# Minibinder mutations against a Halomonadaceae DDE-type integrase/transposase/recombinase

The target is a DDE-type integrase/transposase/recombinase from Halomonadaceae, possibly a single domain of it.

Target sequence: MTTRPDDRWATNLTHVWCGKDRRASLAVIIDCCTREILAWRLSDNGSSKTAEAALEEVLVYRFGALGRIHLPLALRSENSLVFISRHYTAIVKAYGLTQEFTTPYKPEQN

Starting binder: DFKLLVKAVEKHMGELTKDPKNAKKVEKKALKEFKKETDDKDLIKALKTIFEIFIALISGNYFNFSFLN

Computed backbone of the complex, before any changes:
Amino acid sequence: MTTRPDDRWATNLTHVWCGKDRRASLAVIIDCCTREILAWRLSDNGSSKTAEAALEEVLVYRFGALGRIHLPLALRSENSLVFISRHYTAIVKAYGLTQEFTTPYKPEQN
Amino acid sequence: DFKLLVKAVEKHMGELTKDPKNAKKVEKKALKEFKKETDDKDLIKALKTIFEIFIALISGNYFNFSFLN
């Protein structure tokens, strides 16, 4: 349970059917205290890229391109391949976020 | 087609974030206007799904969204 803005963010990655055998990825980042949507991305060019773009947008906006976070900030997500990937975790590490996972590892069936 | 969907989300997200208490009204408005832009029922359904996801997140319902697809 969070008591302040920017104590904990949550991110979710969802697939949305768009017809004609097209699936899009929707990535959303929300502040757990205020329930404000901080960033979102809707893209058909890969789930990892979509999630990474959403995270980078909010981090750059709030902390700048070269900023590091000097306050504790948790990023909560499901334990999935995208959120444990090298590219995603590199962004998390670069800004100094702490990753939290809501569920045990959930392997992709693909 | 897909660009229409992205633009529709972009157009109405500002209203959603400014007035989250009226999120369902924003969703209805977004769907009504999107139906003027396209007859593609799959895209209209996709827009509805996206807004339902946003509303669930704003309401604090952090659950597995795989069942929403």
């Amino acid at each position: 349970m969070t008591t302040r803005p920017d104590d904990r963010w949550a991110t979710n990655l969802t697939h949305v059917w768009c017809g004609k055998d097209r699936r899009a990825s929707l990535a959303v980042i929300i502040d757990c205290c205020t329930r404000e949507i901080l960033a979102w991305r809707l893209s058909d060019n890969g789930s990892s890229k979509t999630a990474e773009a959403a995270l980078e947008e909010v981090l750059v906006y709030r902390f700048g391109a070269l900023g590091r976070i000097h306050l504790p900030l948790a990023l909560r997500s499901e334990n999935s391949l995208v959120f444990i990937s090298r590219h995603y975790t590199a962004i998390v590490k670069a800004y100094g976020l702490t990753q939290e996972f809501t569920t045990p590892y959930k392997p992709e069936q693909n | 087609d897909f660009k229409l969907l992205v633009k529709a989300v972009e157009k109405h997200m500002g209203e959603l974030t400014k007035d989250p208490k009226n999120a369902k009204k924003v969703e209805k408005k977004a769907l009504k206007e999107f139906k003027k832009e396209t007859d593609d029922k799959d895209l209209i359904k996709a827009l509805k799904t996206i807004f339902e996801i946003f509303i669930a997140l704003i309401s604090g319902n952090y659950f597995n969204f795989s069942f929403l697809n």

All structures and binding outcomes here are computed, and none has been measured.

## Helix 3 and neighbouring positions

Trial 1. When p.Asp42Tyr is put into the binder, predicted affinity holds about level. Binder Asp42, in helix 3, lies against target Gly19, and tyrosine extends that contact to target Trp17. Binder Asp1 meanwhile loses its salt bridge to target Arg22, which may offset the gain. The starting design remains the incumbent.

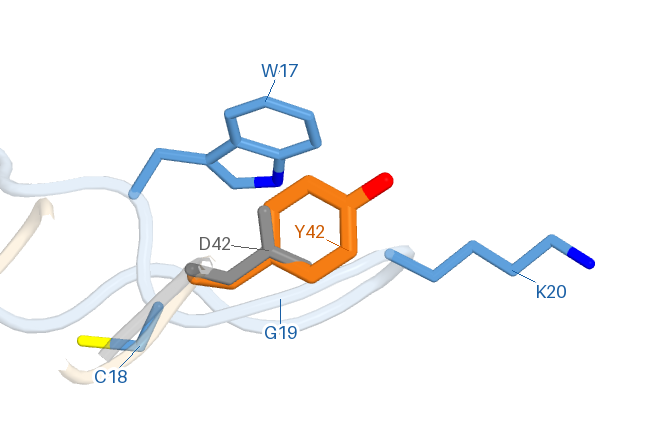
Binder p.Asp42Tyr beside target Trp17, Cys18, Gly19 and Lys20, with the old side chain gray, the new one orange and target residues blue. Only one of the repeated predictions is pictured each time, with dashes for its possible hydrogen bonds; the text counts only contacts that most of the models share.

Trial 2. Introduced together, p.Thr17Asn, p.Asp42Tyr and p.Phe65Leu improve predicted affinity. In helix 1, binder Thr17 has no stable contact, whereas asparagine meets target Glu36 and hydrogen-bonds to the backbone of target Ile37. Binder Tyr42 touches target Gly19 and Lys20, and Leu65 keeps the old contact with target Asn12. The binder's C-terminal loop also engages more, with Phe63 against target Glu78 and Thr102 and a backbone hydrogen bond from Asn64 to target Glu78. No single mutation can be credited, and all three enter the new incumbent.

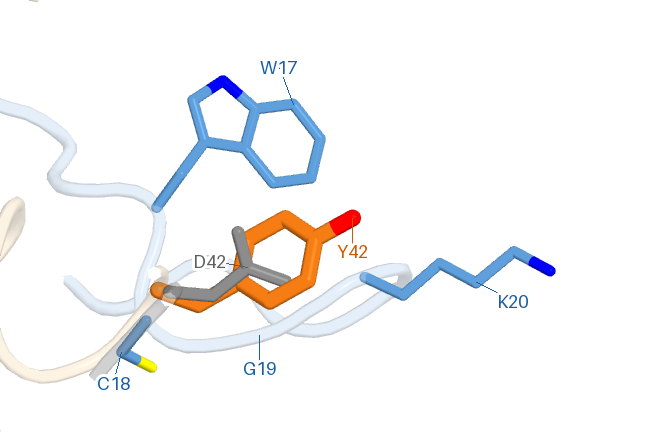
Binder p.Asp42Tyr with target Trp17, Cys18, Gly19 and Lys20.

Trial 3. The binder is modified through p.Ile58Lys, and its computed affinity rises. Binder Ile58, late in helix 3, rests against target Ile37. Lysine preserves that contact and adds hydrogen bonds with target Arg35, while binder Tyr62 also settles against that arginine. Lysine probably suits the site because its long hydrocarbon stem covers a nonpolar neighbour while its amine can reach backbone. The mutation joins the incumbent.

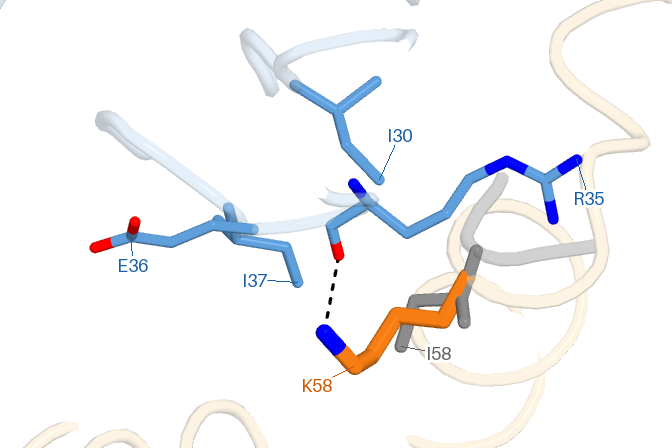
Binder p.Ile58Lys with target Ile30, Arg35, Glu36 and Ile37.

Trial 4. With p.Asp1Gln, p.Leu43Trp and p.Ile53Ser in the binder, predicted affinity falls sharply. Binder residue 1 makes no lasting contact in either form, and Trp43 gains contact with target Cys18 and Arg22. Binder Ile53 covers target Thr14 and Leu26, which the small, polar serine only grazes. Lost nonpolar contact is a plausible cause, though the mutations are not separated. The incumbent stands.

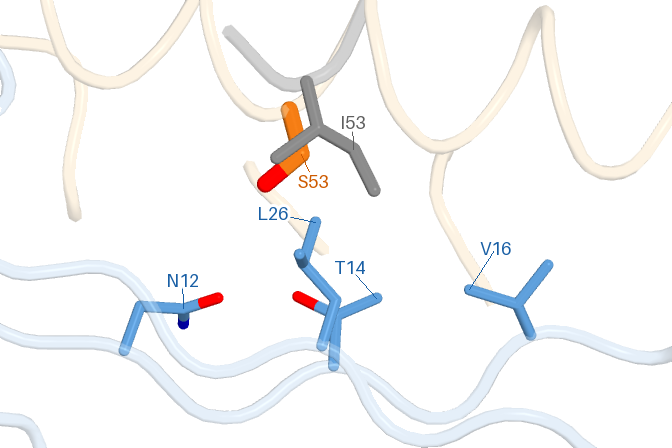
Binder p.Ile53Ser with target Asn12, Thr14, Val16 and Leu26.

Trial 5. Introduced alone, p.Leu57Ser severely compromises predicted affinity and is discarded. Binder Leu57, in helix 3, sits against target Asn12 and Val28, whereas serine hardly reaches target Val28 and Ile30. Backbone hydrogen bonds from binder Lys58 to target Arg35 and from binder Tyr62 to target Asn12 also disappear. The leucine's bulk appears to seat the helix on the target's strands and support the neighbouring bonds.

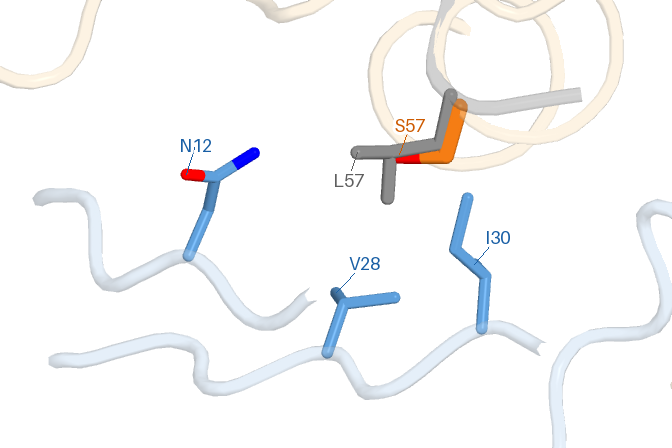
Binder p.Leu57Ser with target Asn12, Val28 and Ile30.

## The surface around target Ile37 and Trp40

Trial 6. The binder receives p.Met13Arg, and its modelled affinity drops steeply. Binder Met13, in helix 1, lies across target Ile37 and Trp40. Arginine keeps both contacts and even hydrogen-bonds to the Ile37 backbone, but binder Ser59 and Tyr62 lose their backbone bonds to target Arg35 and Asn12, respectively. Placing a charge on this nonpolar patch may cost more than the new bond returns. Methionine stays.

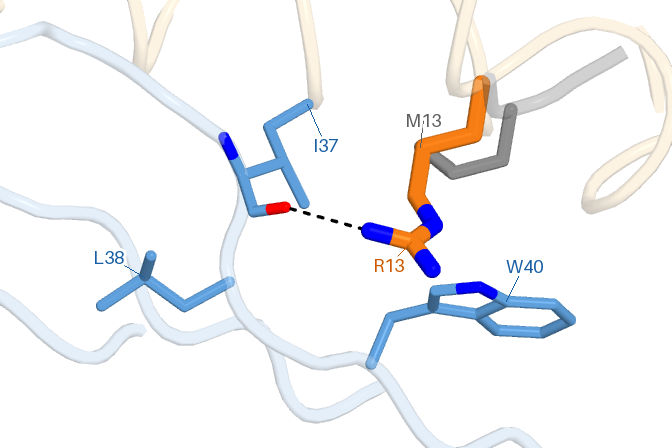
Binder p.Met13Arg with target Ile37, Leu38 and Trp40.

Trial 7. When p.Phe54Leu is put into the binder, predicted affinity is about unchanged. Binder Phe54, in helix 3, contacts target Val28 and Ile37, while leucine only brushes these and target Leu26. The looser fit carries no clear penalty, suggesting that an aromatic ring is not essential here. The incumbent keeps phenylalanine.

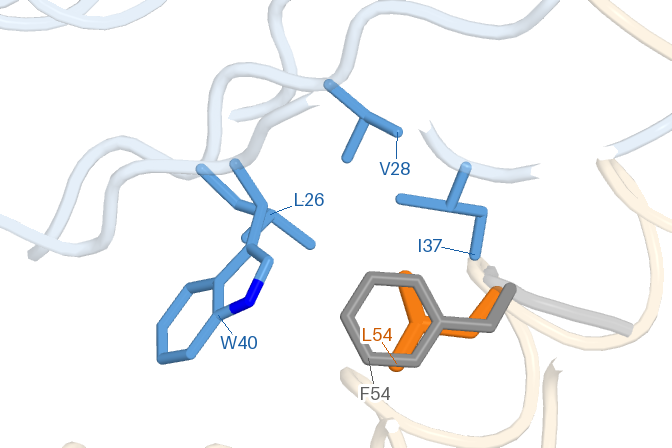
Binder p.Phe54Leu with target Leu26, Val28, Ile37 and Trp40.

Trial 8. Introduced together, p.Glu10Tyr, p.Met13Val and p.Leu65Ile reduce predicted affinity and are dropped. Local contacts change little: binder Tyr10 still meets target Trp40, Val13 still meets target Ile37 and Trp40, and Ile65 remains marginal. Elsewhere, binder Ser59 and Asn64 lose their backbone bonds to target Arg35 and Glu78. The contacts do not reveal which mutation is responsible.

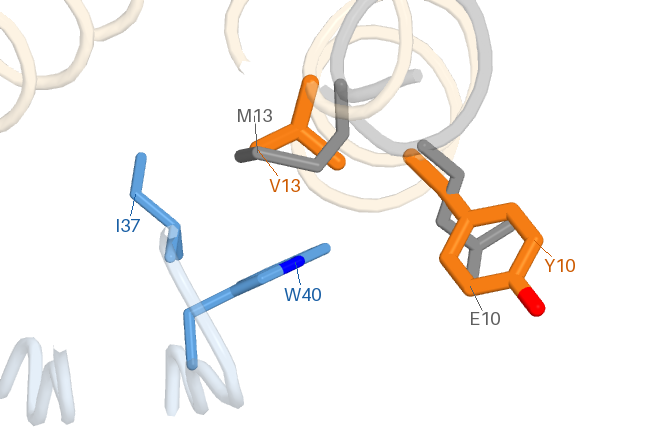
Binder p.Met13Val and p.Glu10Tyr with target Ile37 and Trp40.

## The terminal loops and adjoining helices

Trial 9. The binder is modified through p.Phe2Val, p.Leu43Gly and p.Tyr62Ser, and its predicted affinity falls. Binder Phe2 spans target Cys18, Arg22, Ala24, Ser43 and Asp44, whereas valine meets only target Leu42. Binder position 43 stays peripheral. Binder Tyr62 covers target Ala10, Ile30, Cys32 and Arg35 and hydrogen-bonds to target Asn12 and Arg35, all of which serine forfeits. That loss is a likely contributor but is not isolated. The incumbent is retained.

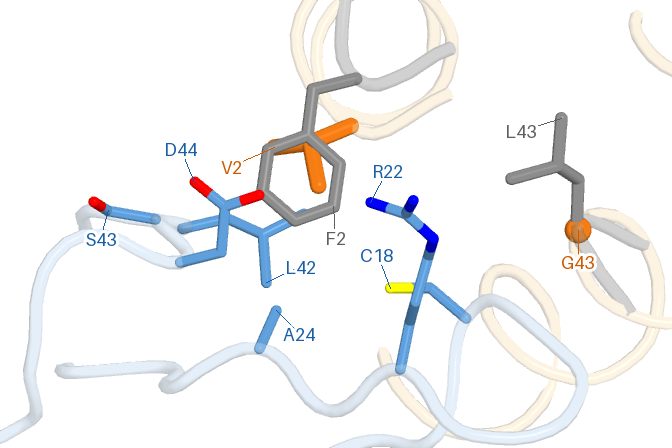
Binder p.Phe2Val and p.Leu43Gly with target Cys18, Arg22, Ala24, Leu42, Ser43 and Asp44.

Trial 10. With p.Glu10Asp in the binder, computed affinity holds. Both acids lie against target Trp40 from helix 1, and no other contact changes, so the extra length of glutamate seems unnecessary. The incumbent keeps Glu10.

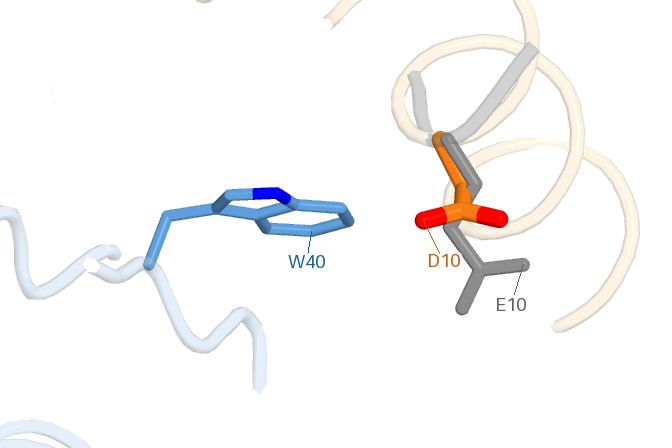
Binder p.Glu10Asp with target Trp40.

Trial 11. Introduced into the C-terminal loop, p.Leu65Asn lowers predicted affinity and is not kept. Binder Leu65 only skims target Asn12 and Thr14, and asparagine instead skims target Glu78. Binder Asn64 loses its backbone bond to target Glu78, and binder Asn69 its bond to the backbone of target His15. Leucine may help position the loop despite making little direct contact.

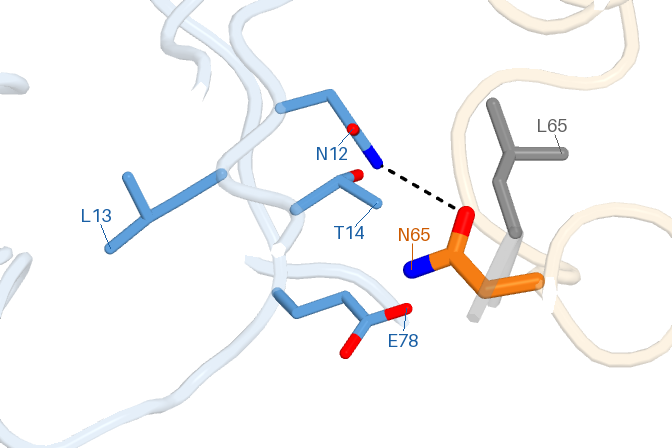
Binder p.Leu65Asn with target Asn12, Leu13, Thr14 and Glu78.

Trial 12. The binder receives p.Asp1Ile, p.Phe2Asn and p.Asn64Thr, and its predicted affinity falls sharply. Binder Ile1 gains a faint contact with target Cys18, and Asn2 retains only traces of the phenylalanine's contacts, at target Cys18 and Asp44. Binder Thr64 lacks the backbone bond to target Glu78, and Tyr62 loses its bond to target Asn12. With both ends disturbed, the cause cannot be assigned. The incumbent stands.

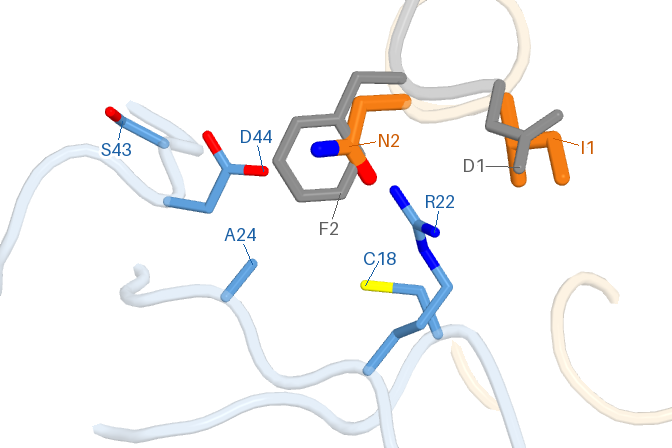
Binder p.Phe2Asn and p.Asp1Ile with target Cys18, Arg22, Ala24, Ser43 and Asp44.

Trial 13. When p.Phe2Asn alone is put into the binder, predicted affinity rises. The ring's broad contact gives way to hydrogen bonds with target Arg22 and Asp44 and contact with target Leu42, while binder Leu5 now reaches target Cys18. An amide both donates and accepts hydrogen bonds, which may suit these oppositely charged neighbours. The loss in trial 12 therefore probably involves its other mutations. This design becomes the incumbent.

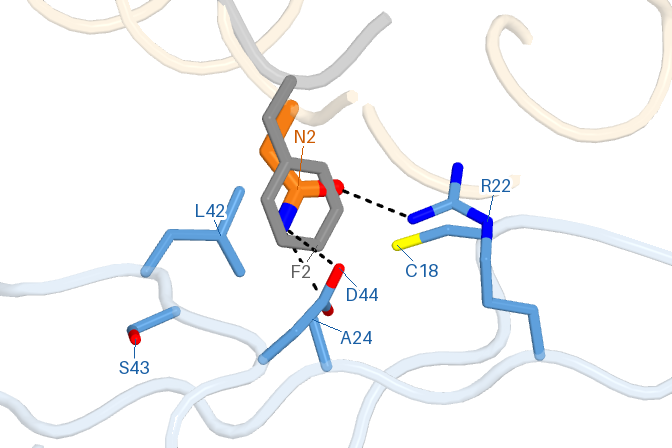
Binder p.Phe2Asn with target Cys18, Arg22, Ala24, Leu42, Ser43 and Asp44.

## The margins near target Arg22 and Arg35

Trial 14. Introduced into the binder, the reversion p.Tyr42Asp roughly conserves predicted affinity. Aspartate keeps the contact with target Gly19 but not Lys20. Binder Asn2 loses its bonds to target Arg22 and Asp44 without clear cost, so those bonds may not fully explain trial 13. Tyr42 stays in the incumbent.

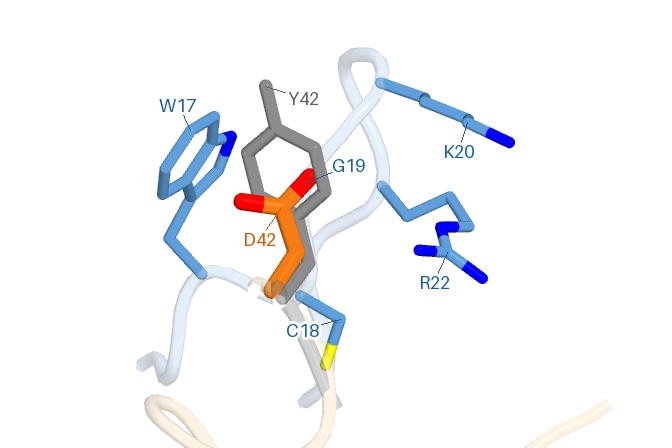
Binder p.Tyr42Asp with target Trp17, Cys18, Gly19, Lys20 and Arg22.

Trial 15. The binder is modified through p.Ser59Thr, and its modelled affinity falls. Binder Ser59, at the end of helix 3, hydrogen-bonds through its backbone to target Arg35, which threonine merely grazes. Binder Tyr62 also loses its hold on target Asn12 and Cys32. The branched side chain may disturb the exit from the helix and displace the following loop. Serine stays.

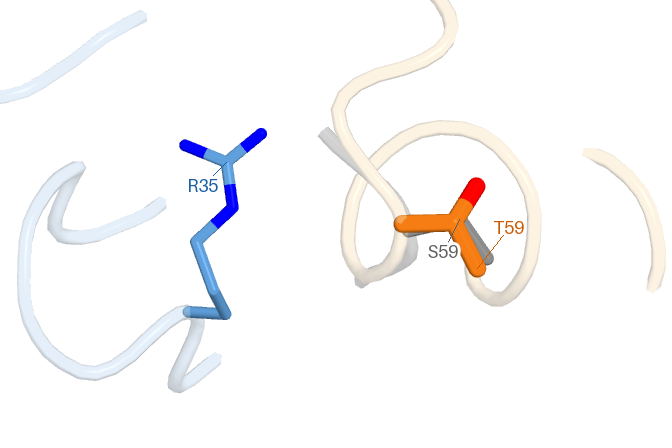
Binder p.Ser59Thr with target Arg35.

Trial 16. With p.Tyr42Ala in the binder, predicted affinity holds about steady, and the incumbent is unchanged. The tyrosine's contacts with target Gly19 and Lys20 shrink to glancing ones with target Trp17, Cys18 and Gly19. Since aromatic, acidic and small residues perform alike, binder position 42 seems to contribute little.

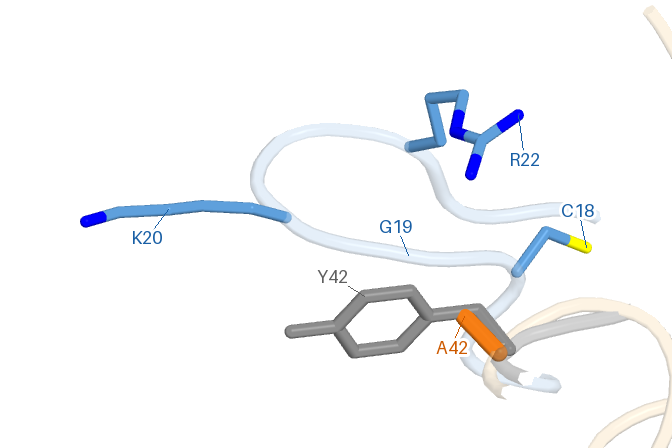
Binder p.Tyr42Ala with target Cys18, Gly19, Lys20 and Arg22.

Trial 17. Introduced at the N-terminus, p.Asp1Trp greatly weakens predicted affinity and is discarded. Binder Asp1 scarcely meets target Arg22, whereas tryptophan lies against target Cys18 and Arg22. Binder Asn2 loses its hydrogen bonds, and binder Asn64 its backbone bond to target Glu78. Because the Asn2 bonds also vanish in trial 14, they are an incomplete explanation. Removing an acid near the target arginine may matter too.

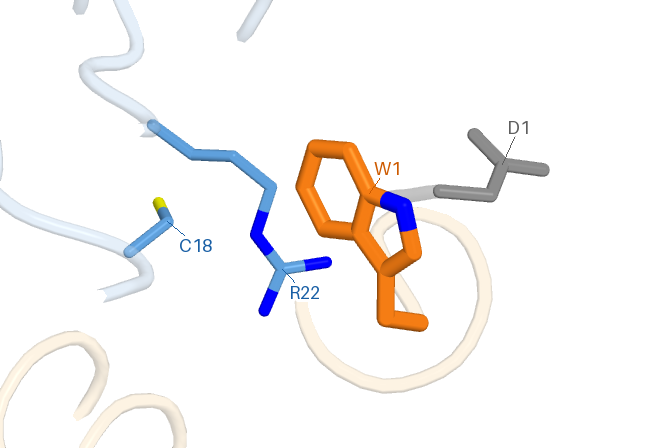
Binder p.Asp1Trp with target Cys18 and Arg22.

Trial 18. The binder receives p.Asn17Arg, and its predicted affinity drops steeply. Arginine preserves the contact and backbone hydrogen bond with target Ile37 but loses target Glu36, forming no salt bridge with it. Distant contacts also shift, including binder Leu5 leaving target Cys18. A long, charged side chain may fit poorly here, though the contacts do not explain so large a loss. Asparagine stays.

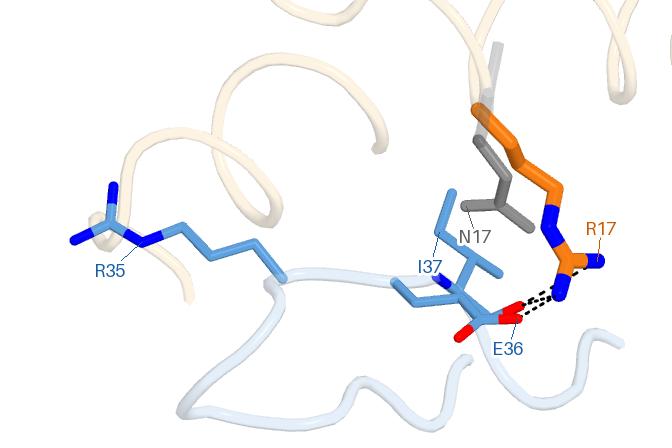
Binder p.Asn17Arg with target Arg35, Glu36 and Ile37.

Trial 19. When p.Tyr62His is put into the binder, predicted affinity falls. Binder Tyr62 covers target Ala10, Ile30 and Cys32 and hydrogen-bonds to target Asn12 and Arg35. Histidine makes only faint contacts, and the backbone bonds of binder Ser59 and Asn64 go as well. The smaller, more polar ring probably cannot fill the site and anchor the loop. The incumbent is retained.

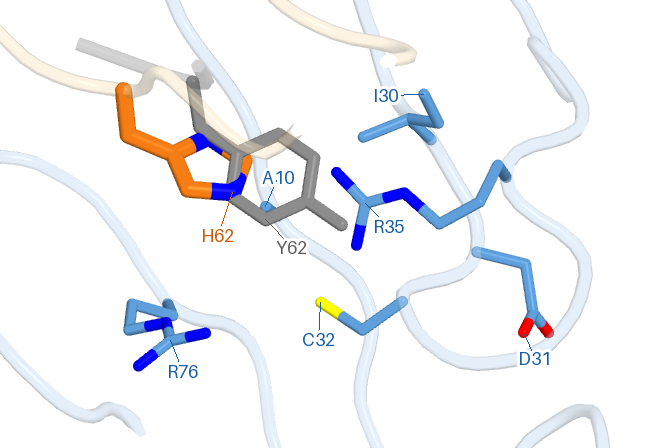
Binder p.Tyr62His with target Ala10, Ile30, Asp31, Cys32, Arg35 and Arg76.

## The interface as a whole

The best design is that of trial 13, carrying p.Phe2Asn, p.Thr17Asn, p.Asp42Tyr, p.Ile58Lys and p.Phe65Leu. It is predicted to bind far better than the starting design, and its interface is modelled with confidence.

Final binder: DNKLLVKAVEKHMGELNKDPKNAKKVEKKALKEFKKETDDKYLIKALKTIFEIFIALKSGNYFNLSFLN

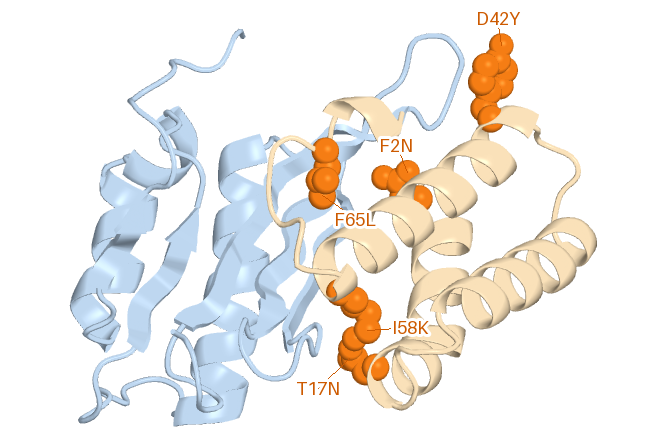
The whole final complex, with the target pale blue, the binder pale orange and side chains that differ from the start as orange spheres.

The predictions favor a nonpolar centre. Binder Ile50, Ile53, Phe54 and Leu57 cover the target strands around Val16, Leu26 and Val28, and binder Met13 lies across target Ile37 and Trp40. Leu57 and Met13 have the clearest support, while position 54 also accepts leucine.

Around that centre, the predictions favor particular polar side chains: binder Lys58 and Ser59 at target Arg35, binder Asn2 between target Arg22 and Asp44, and binder Asn17 at the backbone of target Ile37. The binder's C-terminal loop does best with tyrosine at 62, leucine at 65 and intact backbone bonds to target Asn12 and Glu78. Binder position 42 is permissive, and position 10 accepts either acid.

The predictions disfavor serine in the nonpolar centre, arginine at binder position 13 or 17, tryptophan at 1, threonine at 59, a smaller residue at 62 and asparagine at 65. An added local contact is a poor guide when it comes with the loss of the backbone bonds that hold the end of helix 3 and the following loop to the target.